# Nanobody design against a PFL domain-containing protein

Target, a PFL domain-containing protein: MIPDKLIDDLERIGVYVIDVFDDYVEVSAESNEHLEYYPPFQNDPYVSRELQDLMDDYDCYLEWYNAGIAHITLDY

Starting nanobody binder, numbered sequentially like the target: QVQLQESGGGLVQPGGSLRLSCAASGLVDSAIWMSWYRQAPGKERELVATTRGSIGLTQYADSVKGRFTISRDNAKNTVSLQMNSLKPEDTAVYYCNLRRTRDYELVDYWGQGTQVTVSS

Predicted structure:
């Protein structure tokens, strides 16, 4: 179950939450500085250190749905 | 509609300096990557420098680190490349690029390019 505090923390750092499901949060990867599916300097998608640290604090990981949408999923 | 206009290219001696500039219309989003690429004859286009955001996550090609500095003026939608200690191998056409994701797809905008020639 997604903690309300995780949602609050994501929005505080500027990650727009689209929807919340039982075991993952759907977030926008457009128009924010924490996520980039097509970074110019590498082949792999980019996740900021700040967002990675936040996800580590909640034992979450990120999966890309497409270039504009990502899922932050609880890791059991 | 995004349009890019590069300026500042030219002929310079080794060890010299040039400053490239690129003015972009219609962009205010801090999530957009503003970049410089270059292409020498017979070679593939390569990323030289890129920056994102108001403070800027910044990356440089290894061959230009310490010599080139990318900067961005968000109020004017302008990205610049200060090129110091120029070498003959820096000779290329330099392209301004803006990259964003729109409607879940990659969107690249390119300028026409400006020639930089480093020669005695």
């Amino acid at each position: 179950m997604i903690p309300d505090k995780l949602i609050d923390d994501l929005e505080r750092i500027g990650v727009y939450v689209i929807d919340v499901f039982d075991d993952y949060v759907e977030v926008s990867a457009e128009s924010n500085e924490h996520l980039e599916y097509y970074p110019p300097f590498q082949n792999d998608p980019y996740v900021s250190r700040e967002l990675q640290d936040l996800m580590d604090d909640y034992d979450c990981y990120l999966e890309w749905y497409n270039a504009g949408i990502a899922h932050i999923t609880l890791d059991y | 509609q995004v349009q890019l206009q590069e300026s500042g290219g030219g002929l310079v001696q080794p060890g010299g300096s040039l400053r490239l500039s690129c003015a972009a219309s219609g962009l205010v989003d801090s999530a957009i990557w503003m970049s410089w690429y270059r292409q020498a004859p017979g070679k593939e286009r390569e990323l030289v420098a890129t920056t994102r955001g108001s403070i800027g996550l910044t990356q440089y090609a290894d061959s230009v680190k310490g010599r080139f500095t990318i900067s961005r003026d968000n109020a004017k939608n302008t990205v610049s490349l200060q090129m110091n200690s120029l070498k003959p191998e820096d000779t290329a056409v330099y392209y301004c690029n803006l990259r964003r994701t729109r409607d879940y797809e990659l969107v690249d905008y390119w300028g026409q390019g400006t020639q930089v020639t480093v020669s005695s």

Every structure and binding outcome here comes from computation, not from experiment.

## Trial 1: T101V+Y104E

In the binder's CDR3, Thr101 lies against the target's Glu30 and Ala67. Tyr104 makes a backbone hydrogen bond to Glu30 and touches the target's Asn66, Gly68 and Ile69. How would you describe the impact of T101V+Y104E on binding?

Positive, the model predicts, and this variant becomes the parent sequence. Both positions keep their contacts, and Glu104 adds a hydrogen bond to Asn66. That bond may help, as may the more hydrophobic valine beside Ala67, but their effects cannot be separated.

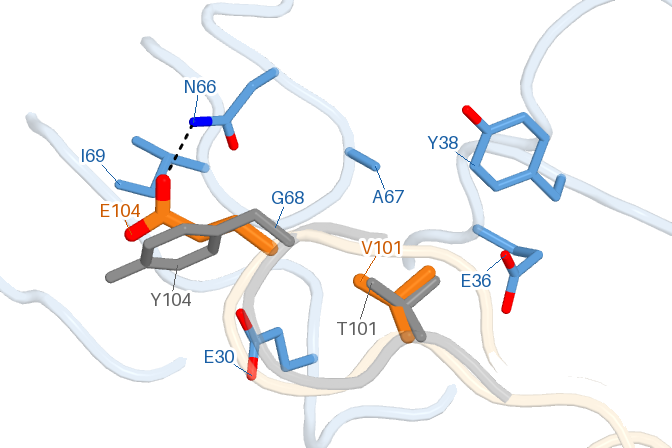
T101V+Y104E near the target's Glu30, Asn66, Ala67, Gly68 and Ile69, with old side chains gray, new ones orange and target residues blue. Each close-up shows one of several predicted models, with close polar atoms joined by dashes; the text goes by what most predictions agree on, which may be fewer bonds.

## Trial 2: W33D

The binder's Trp33, in CDR1, hydrogen-bonds to the target's Glu36 and rests against Glu36, Pro40 and Phe41. Would the W33D variant outcompete the parent sequence for the target?

No, it is predicted to lose badly, so Trp33 stays. The model cannot place the variant reliably. Aspartate probably fails to cover the proline and phenylalanine rings, and it replaces a hydrogen-bond donor with a negative charge beside Glu36.

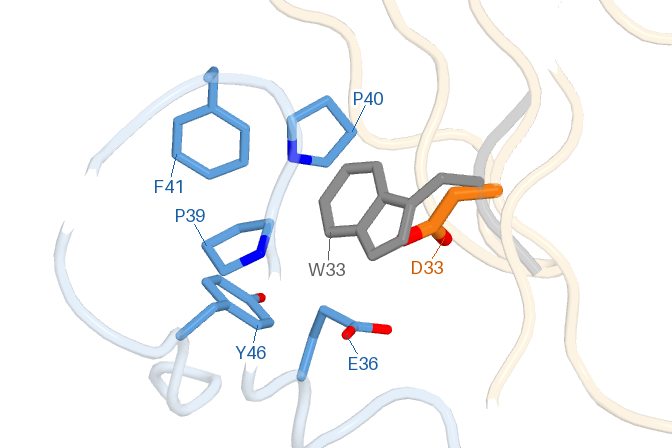
W33D overlaid on the parent's pose, with the target's Glu36, Pro40 and Phe41.

## Trial 3: S54L

Ser54, in the binder's CDR2, only grazes the target's Glu33. Does S54L hurt binding?

No, predicted binding is essentially unchanged, and the parent sequence stands. Leu54 makes a backbone hydrogen bond to Glu33, but its larger side chain seems to find little to lean on.

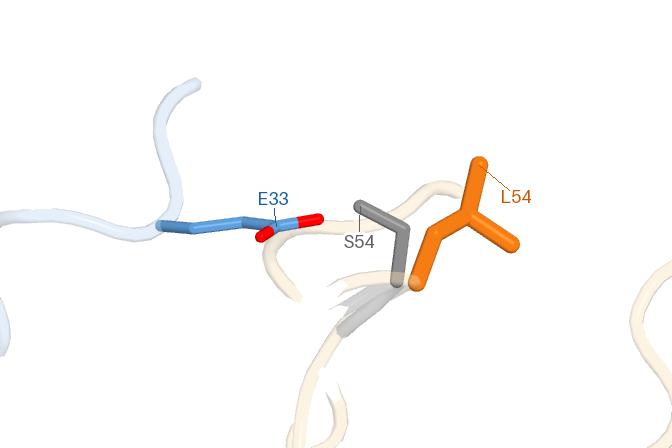
S54L beside the target's Glu33.

## Trial 4: L106F

The binder's Leu106, in CDR3, sits against the target's Tyr38. Would L106F hurt how this binder sticks to the target?

Yes, it is predicted to hurt, so leucine stays. Phe106 still meets Tyr38, but the binder's Val101 moves from the target's Glu30 and Ala67 to Tyr38, and framework Leu47 loses the target's Pro40. Despite some new contacts elsewhere, the bulkier ring may push CDR3 into a poorer fit.

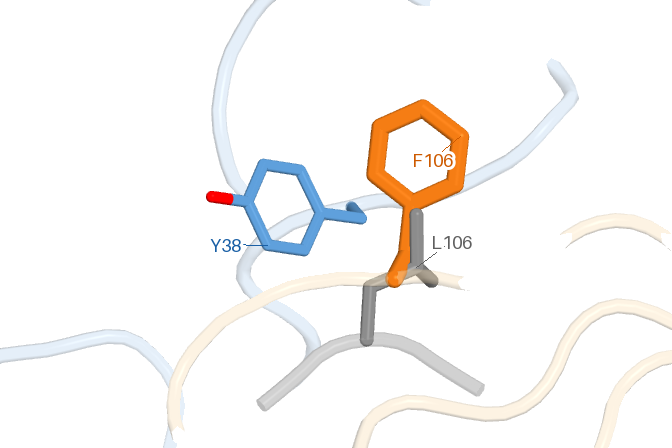
L106F beside the target's Tyr38.

## Trial 5: T50V+S54A

In the binder's CDR2, Thr50 contacts the target's Pro40, while Ser54 brushes its Glu33. How would you describe the impact of T50V+S54A on binding?

Negative, by prediction, and neither change is kept. Val50 reaches the target's Phe41 as well as Pro40, and Ala54 makes a backbone hydrogen bond to Glu33. These contacts do not explain the decline. Each change removes a hydroxyl, and either could be responsible.

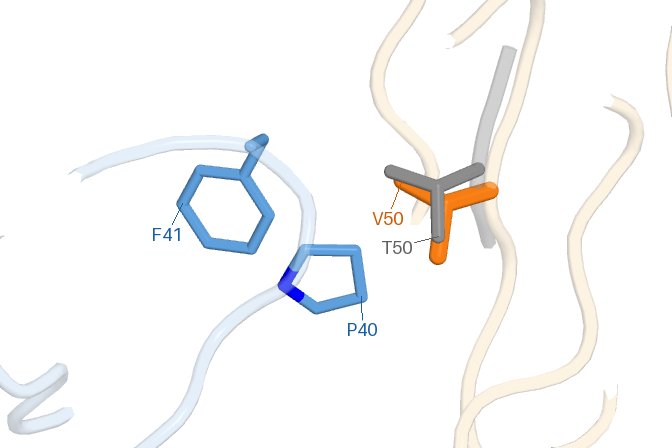
T50V with the target's Pro40 and Phe41.

## Trial 6: R52H

The binder's Arg52, in CDR2, forms a salt bridge with the target's Glu36 and hydrogen-bonds to the backbone of its Asn32 and Leu35. Would the R52H variant outcompete the parent sequence?

Yes, it is expected to, and it becomes the new parent. His52 only skims Asn32 and Glu36, and the binder's Arg99 loses its hydrogen bond to the backbone of the target's Tyr38. However, the binder's Ile55 now meets the target's Glu33 and Tyr46, and its Leu57 meets the target's Phe41. A shorter side chain may let CDR2 settle closer, outweighing the lost polar bonds.

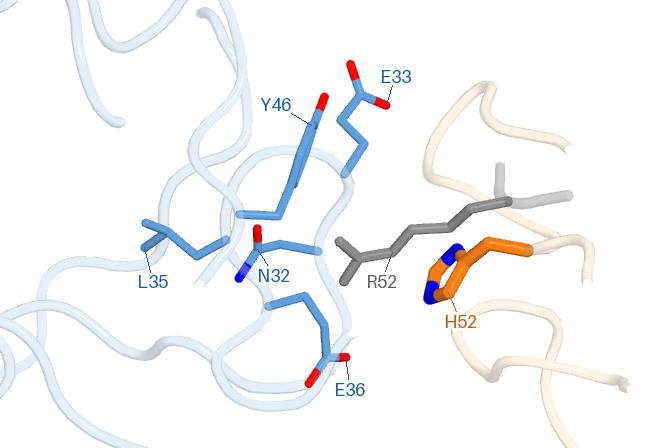
R52H among the target's Asn32, Glu33, Leu35 and Glu36.

## Trial 7: S54L

With His52 in place, the binder's Ser54 rests against the target's Glu33. Does S54L hurt binding in this setting?

No, it is predicted to help, and it joins the parent sequence. Leu54 spreads across the target's Ser31, Asn32 and Glu33, and the binder's Arg99 regains its bond to the target's Tyr38 backbone. The same change was neutral in trial 3, so His52 appears to bring this surface within leucine's reach.

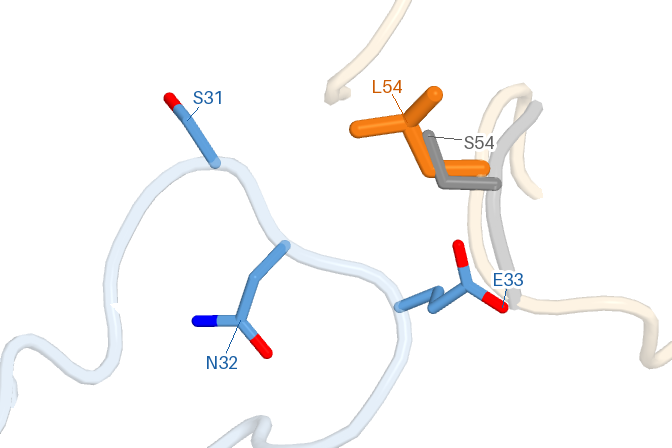
S54L with the target's Ser31, Asn32 and Glu33.

## Trial 8: D103P+L106A

In the binder's CDR3, Asp103 makes a backbone hydrogen bond to the target's Glu30, and Leu106 contacts its Tyr38. Would D103P+L106A hurt how this binder sticks?

Yes, it is predicted to hurt greatly, and both changes are dropped. Pro103 bonds backbone to backbone with the target's Ala67 instead, while Ala106 still touches Tyr38. The binder's Val101 leaves Glu30 and Ala67 for the target's Glu36 and Tyr38, and its Leu47 loses the target's Pro40. Proline has no backbone NH to donate and alanine covers less surface, so either might displace the loop.

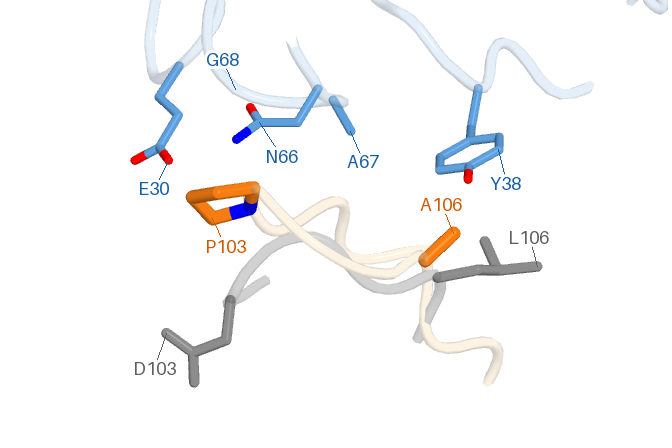
D103P+L106A near the target's Glu30, Tyr38 and Ala67, with the old binder overlaid on the new pose.

## Trial 9: I55R+E104N

The binder's Ile55, in CDR2, lies against the target's Glu33 and Tyr46. Its Glu104 hydrogen-bonds to the target's Glu30 and Asn66 and contacts Asn66, Gly68 and Ile69. How would you describe the impact of I55R+E104N?

Strongly negative, in the prediction, so the parent is retained. Arg55 forms salt bridges with the target's Glu33 and Glu50 but gives up Tyr46. The shorter Asn104 keeps the backbone bond to Glu30 and touches Asn66, but loses the Asn66 hydrogen bond, Gly68 and Ile69. The salt bridges apparently cannot repay these losses, though each change's share is unknown.

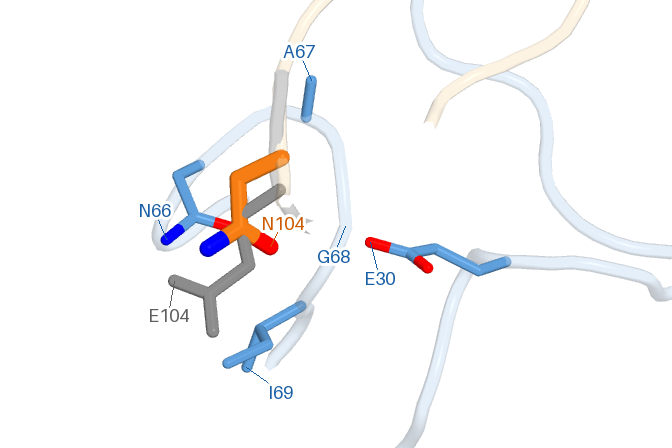
E104N with the target's Glu30, Asn66, Gly68 and Ile69.

## Trial 10: T50N+D103Y

The binder's Thr50 now touches the target's Pro40 and Phe41, and its Asp103 makes a backbone bond to the target's Glu30. Would T50N+D103Y outcompete the parent sequence?

No, it is predicted to fall far behind and is discarded. No dependable binding arrangement emerges. A polar amide may suit the two nonpolar rings poorly, or tyrosine may disturb CDR3.

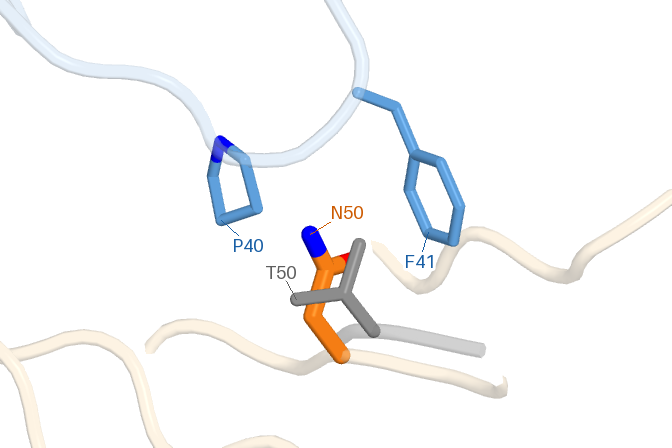
T50N with the target's Pro40 and Phe41.

## Trial 11: L57Y

Leu57, in the binder's CDR2, contacts both Phe41 and Tyr46 of the target. Does L57Y hurt binding?

Yes, it weakens predicted binding and is not carried forward. Tyr57 keeps Phe41 but loses Tyr46, suggesting that a long, flat side chain fits between these rings less well than a compact aliphatic one.

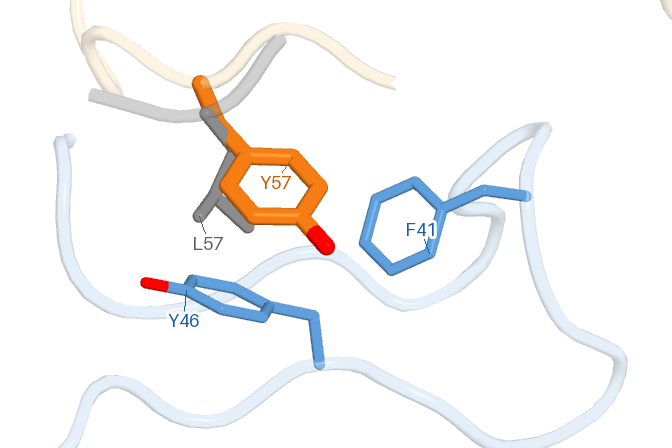
L57Y with the target's Phe41 and Tyr46.

## Trial 12: L57I+Q59F

The binder's Leu57 spans the target's Phe41 and Tyr46, and its CDR2 neighbor Gln59 also touches Phe41. Would L57I+Q59F hurt how this binder sticks?

No, it is expected to help, and both changes enter the parent sequence. Ile57 and Phe59 keep the same partners. A ring in place of a polar amide plausibly suits Phe41, but isoleucine's different branching could also contribute.

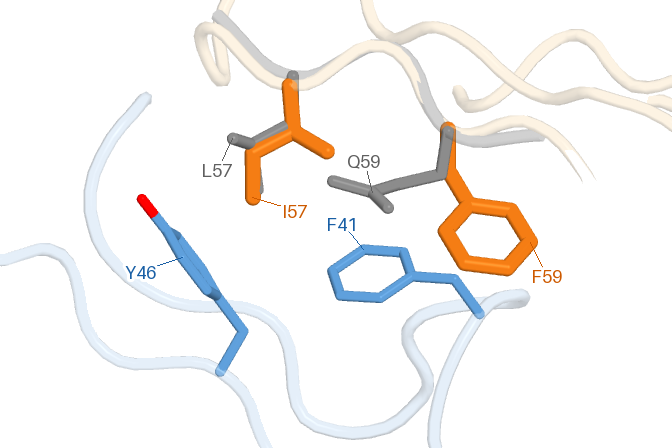
L57I+Q59F with the target's Phe41 and Tyr46.

## Trial 13: F59Y

The binder's Phe59 rests on the target's Phe41. How would you describe the impact of F59Y on binding?

Negligible, according to the model, so Phe59 remains. Tyr59 keeps the Phe41 contact, and its added hydroxyl seems to contribute little.

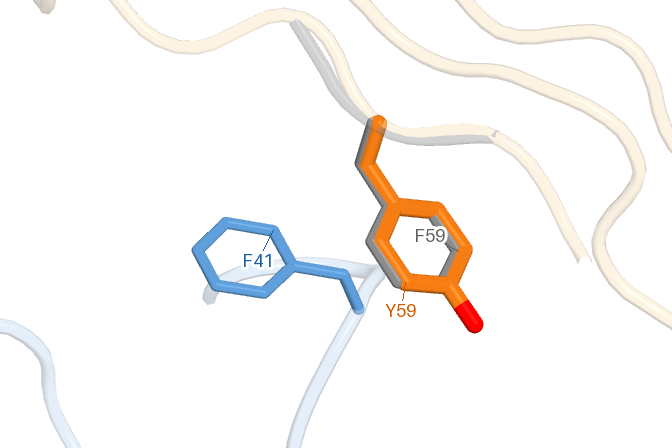
F59Y beside the target's Phe41.

## Trial 14: R102A

Arg102, in the binder's CDR3, makes only glancing contact with the target's Glu30. Would R102A outcompete the parent sequence?

Probably not, as the two are predicted to be evenly matched, and Arg102 stays. Ala102 also just grazes Glu30. Although the target is acidic, this positive charge appears to do little at the interface.

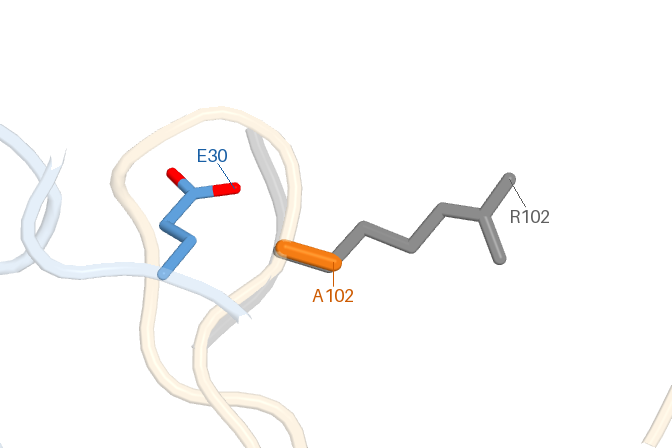
R102A beside the target's Glu30.

## Trial 15: F59W

The binder's Phe59 still has the target's Phe41 as its partner. Does F59W hurt binding?

No, computed binding is about the same, and the parent is unchanged. Trp59 touches Phe41 without reaching anything new, suggesting that one ring already covers the useful surface.

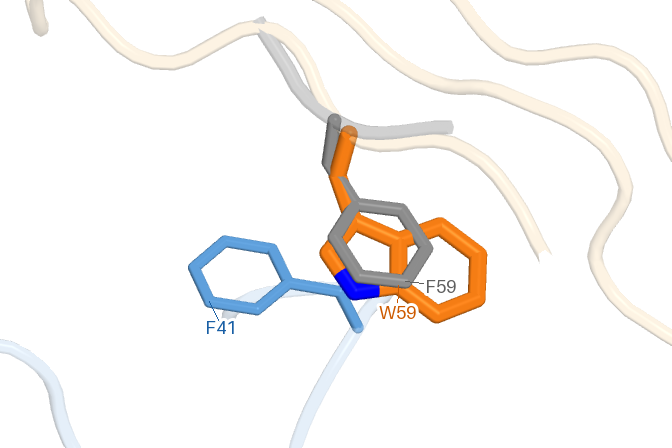
F59W beside the target's Phe41.

## Trial 16: T50I+F59D

The binder's Thr50 contacts the target's Pro40 and Phe41, and its Phe59 also lies against Phe41. Would T50I+F59D hurt how this binder sticks?

Yes, it is predicted to hurt severely, so neither change is adopted. The variant's position on the target is uncertain. Aspartate puts a charge where aromatic rings are well tolerated, and isoleucine may crowd position 50. Either could disrupt the fit around Phe41.

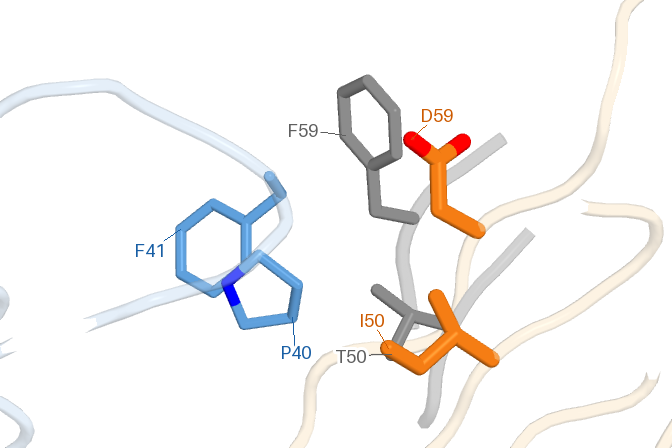
T50I+F59D with the target's Pro40 and Phe41.

## Trial 17: W33M

The binder's Trp33 hydrogen-bonds to the target's Glu36 and now lies against Glu36, Pro39, Pro40 and Phe41. How would you describe the impact of W33M?

Sharply negative, the model predicts, and Trp33 is retained. No trustworthy pose is found. Methionine is hydrophobic but lacks tryptophan's broad ring and NH donor. Together with W33D, this suggests that the site needs tryptophan's shape, its hydrogen bond, or both.

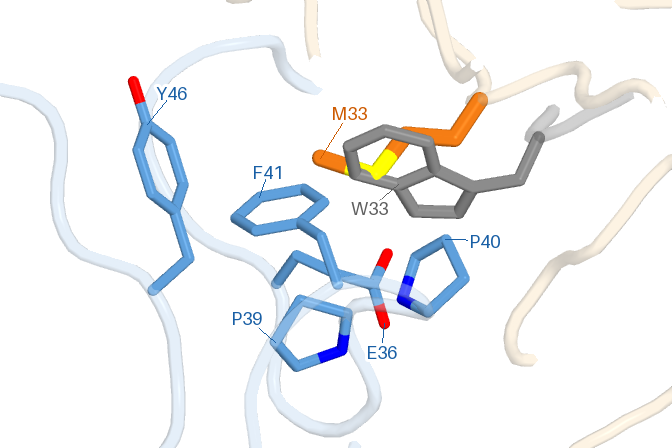
W33M with the target's Glu36, Pro39, Pro40 and Phe41.

## What this target wants from a binder

The best design comes from trial 12 and carries R52H+S54L+L57I+Q59F+T101V+Y104E. It is predicted to bind far better than the start, with a confidently modelled interface.

Final sequence: QVQLQESGGGLVQPGGSLRLSCAASGLVDSAIWMSWYRQAPGKERELVATTHGLIGITFYADSVKGRFTISRDNAKNTVSLQMNSLKPEDTAVYYCNLRRVRDEELVDYWGQGTQVTVSS

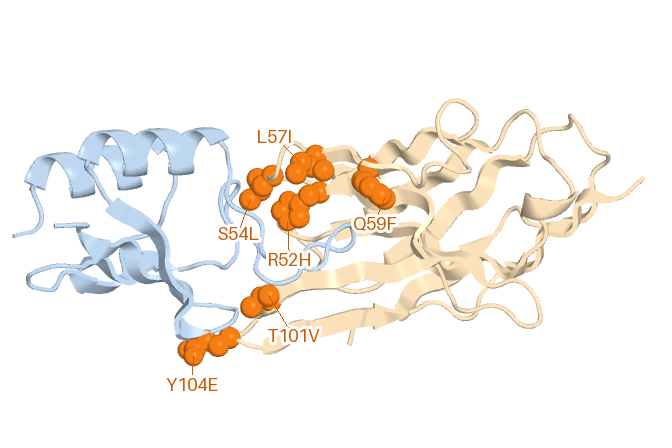
The final complex, with the target pale blue, the binder pale orange and side chains that differ from the start as orange spheres.

The predictions favor covering the target's Pro39, Pro40, Phe41 and Tyr46 with well-fitted, largely nonpolar side chains. The binder's Trp33 anchors this patch while bonding to the target's Glu36, supported by Leu47 and Thr50. Compact aliphatic residues suit binder positions 55 and 57, and Phe, Tyr or Trp serves at 59. His52 is preferred to arginine and makes Leu54 useful against the target's Asn32 and Glu33.

In CDR3, the predictions favor Val101 against the target's Ala67, backbone bonds from Asp103 and Glu104 to its Glu30, and Glu104 reaching its Asn66. The binder's Arg99 and Leu106 hold the target's Tyr38, while the side chain at 102 matters little.

The predictions argue against replacing the binder's Trp33, or using tyrosine at 57 or phenylalanine at 106. Changes at 50 and 103 also fare poorly, though they are only tried in pairs. Avoid adding arginine merely because the target is acidic, since close fit appears to count for more than salt bridges here.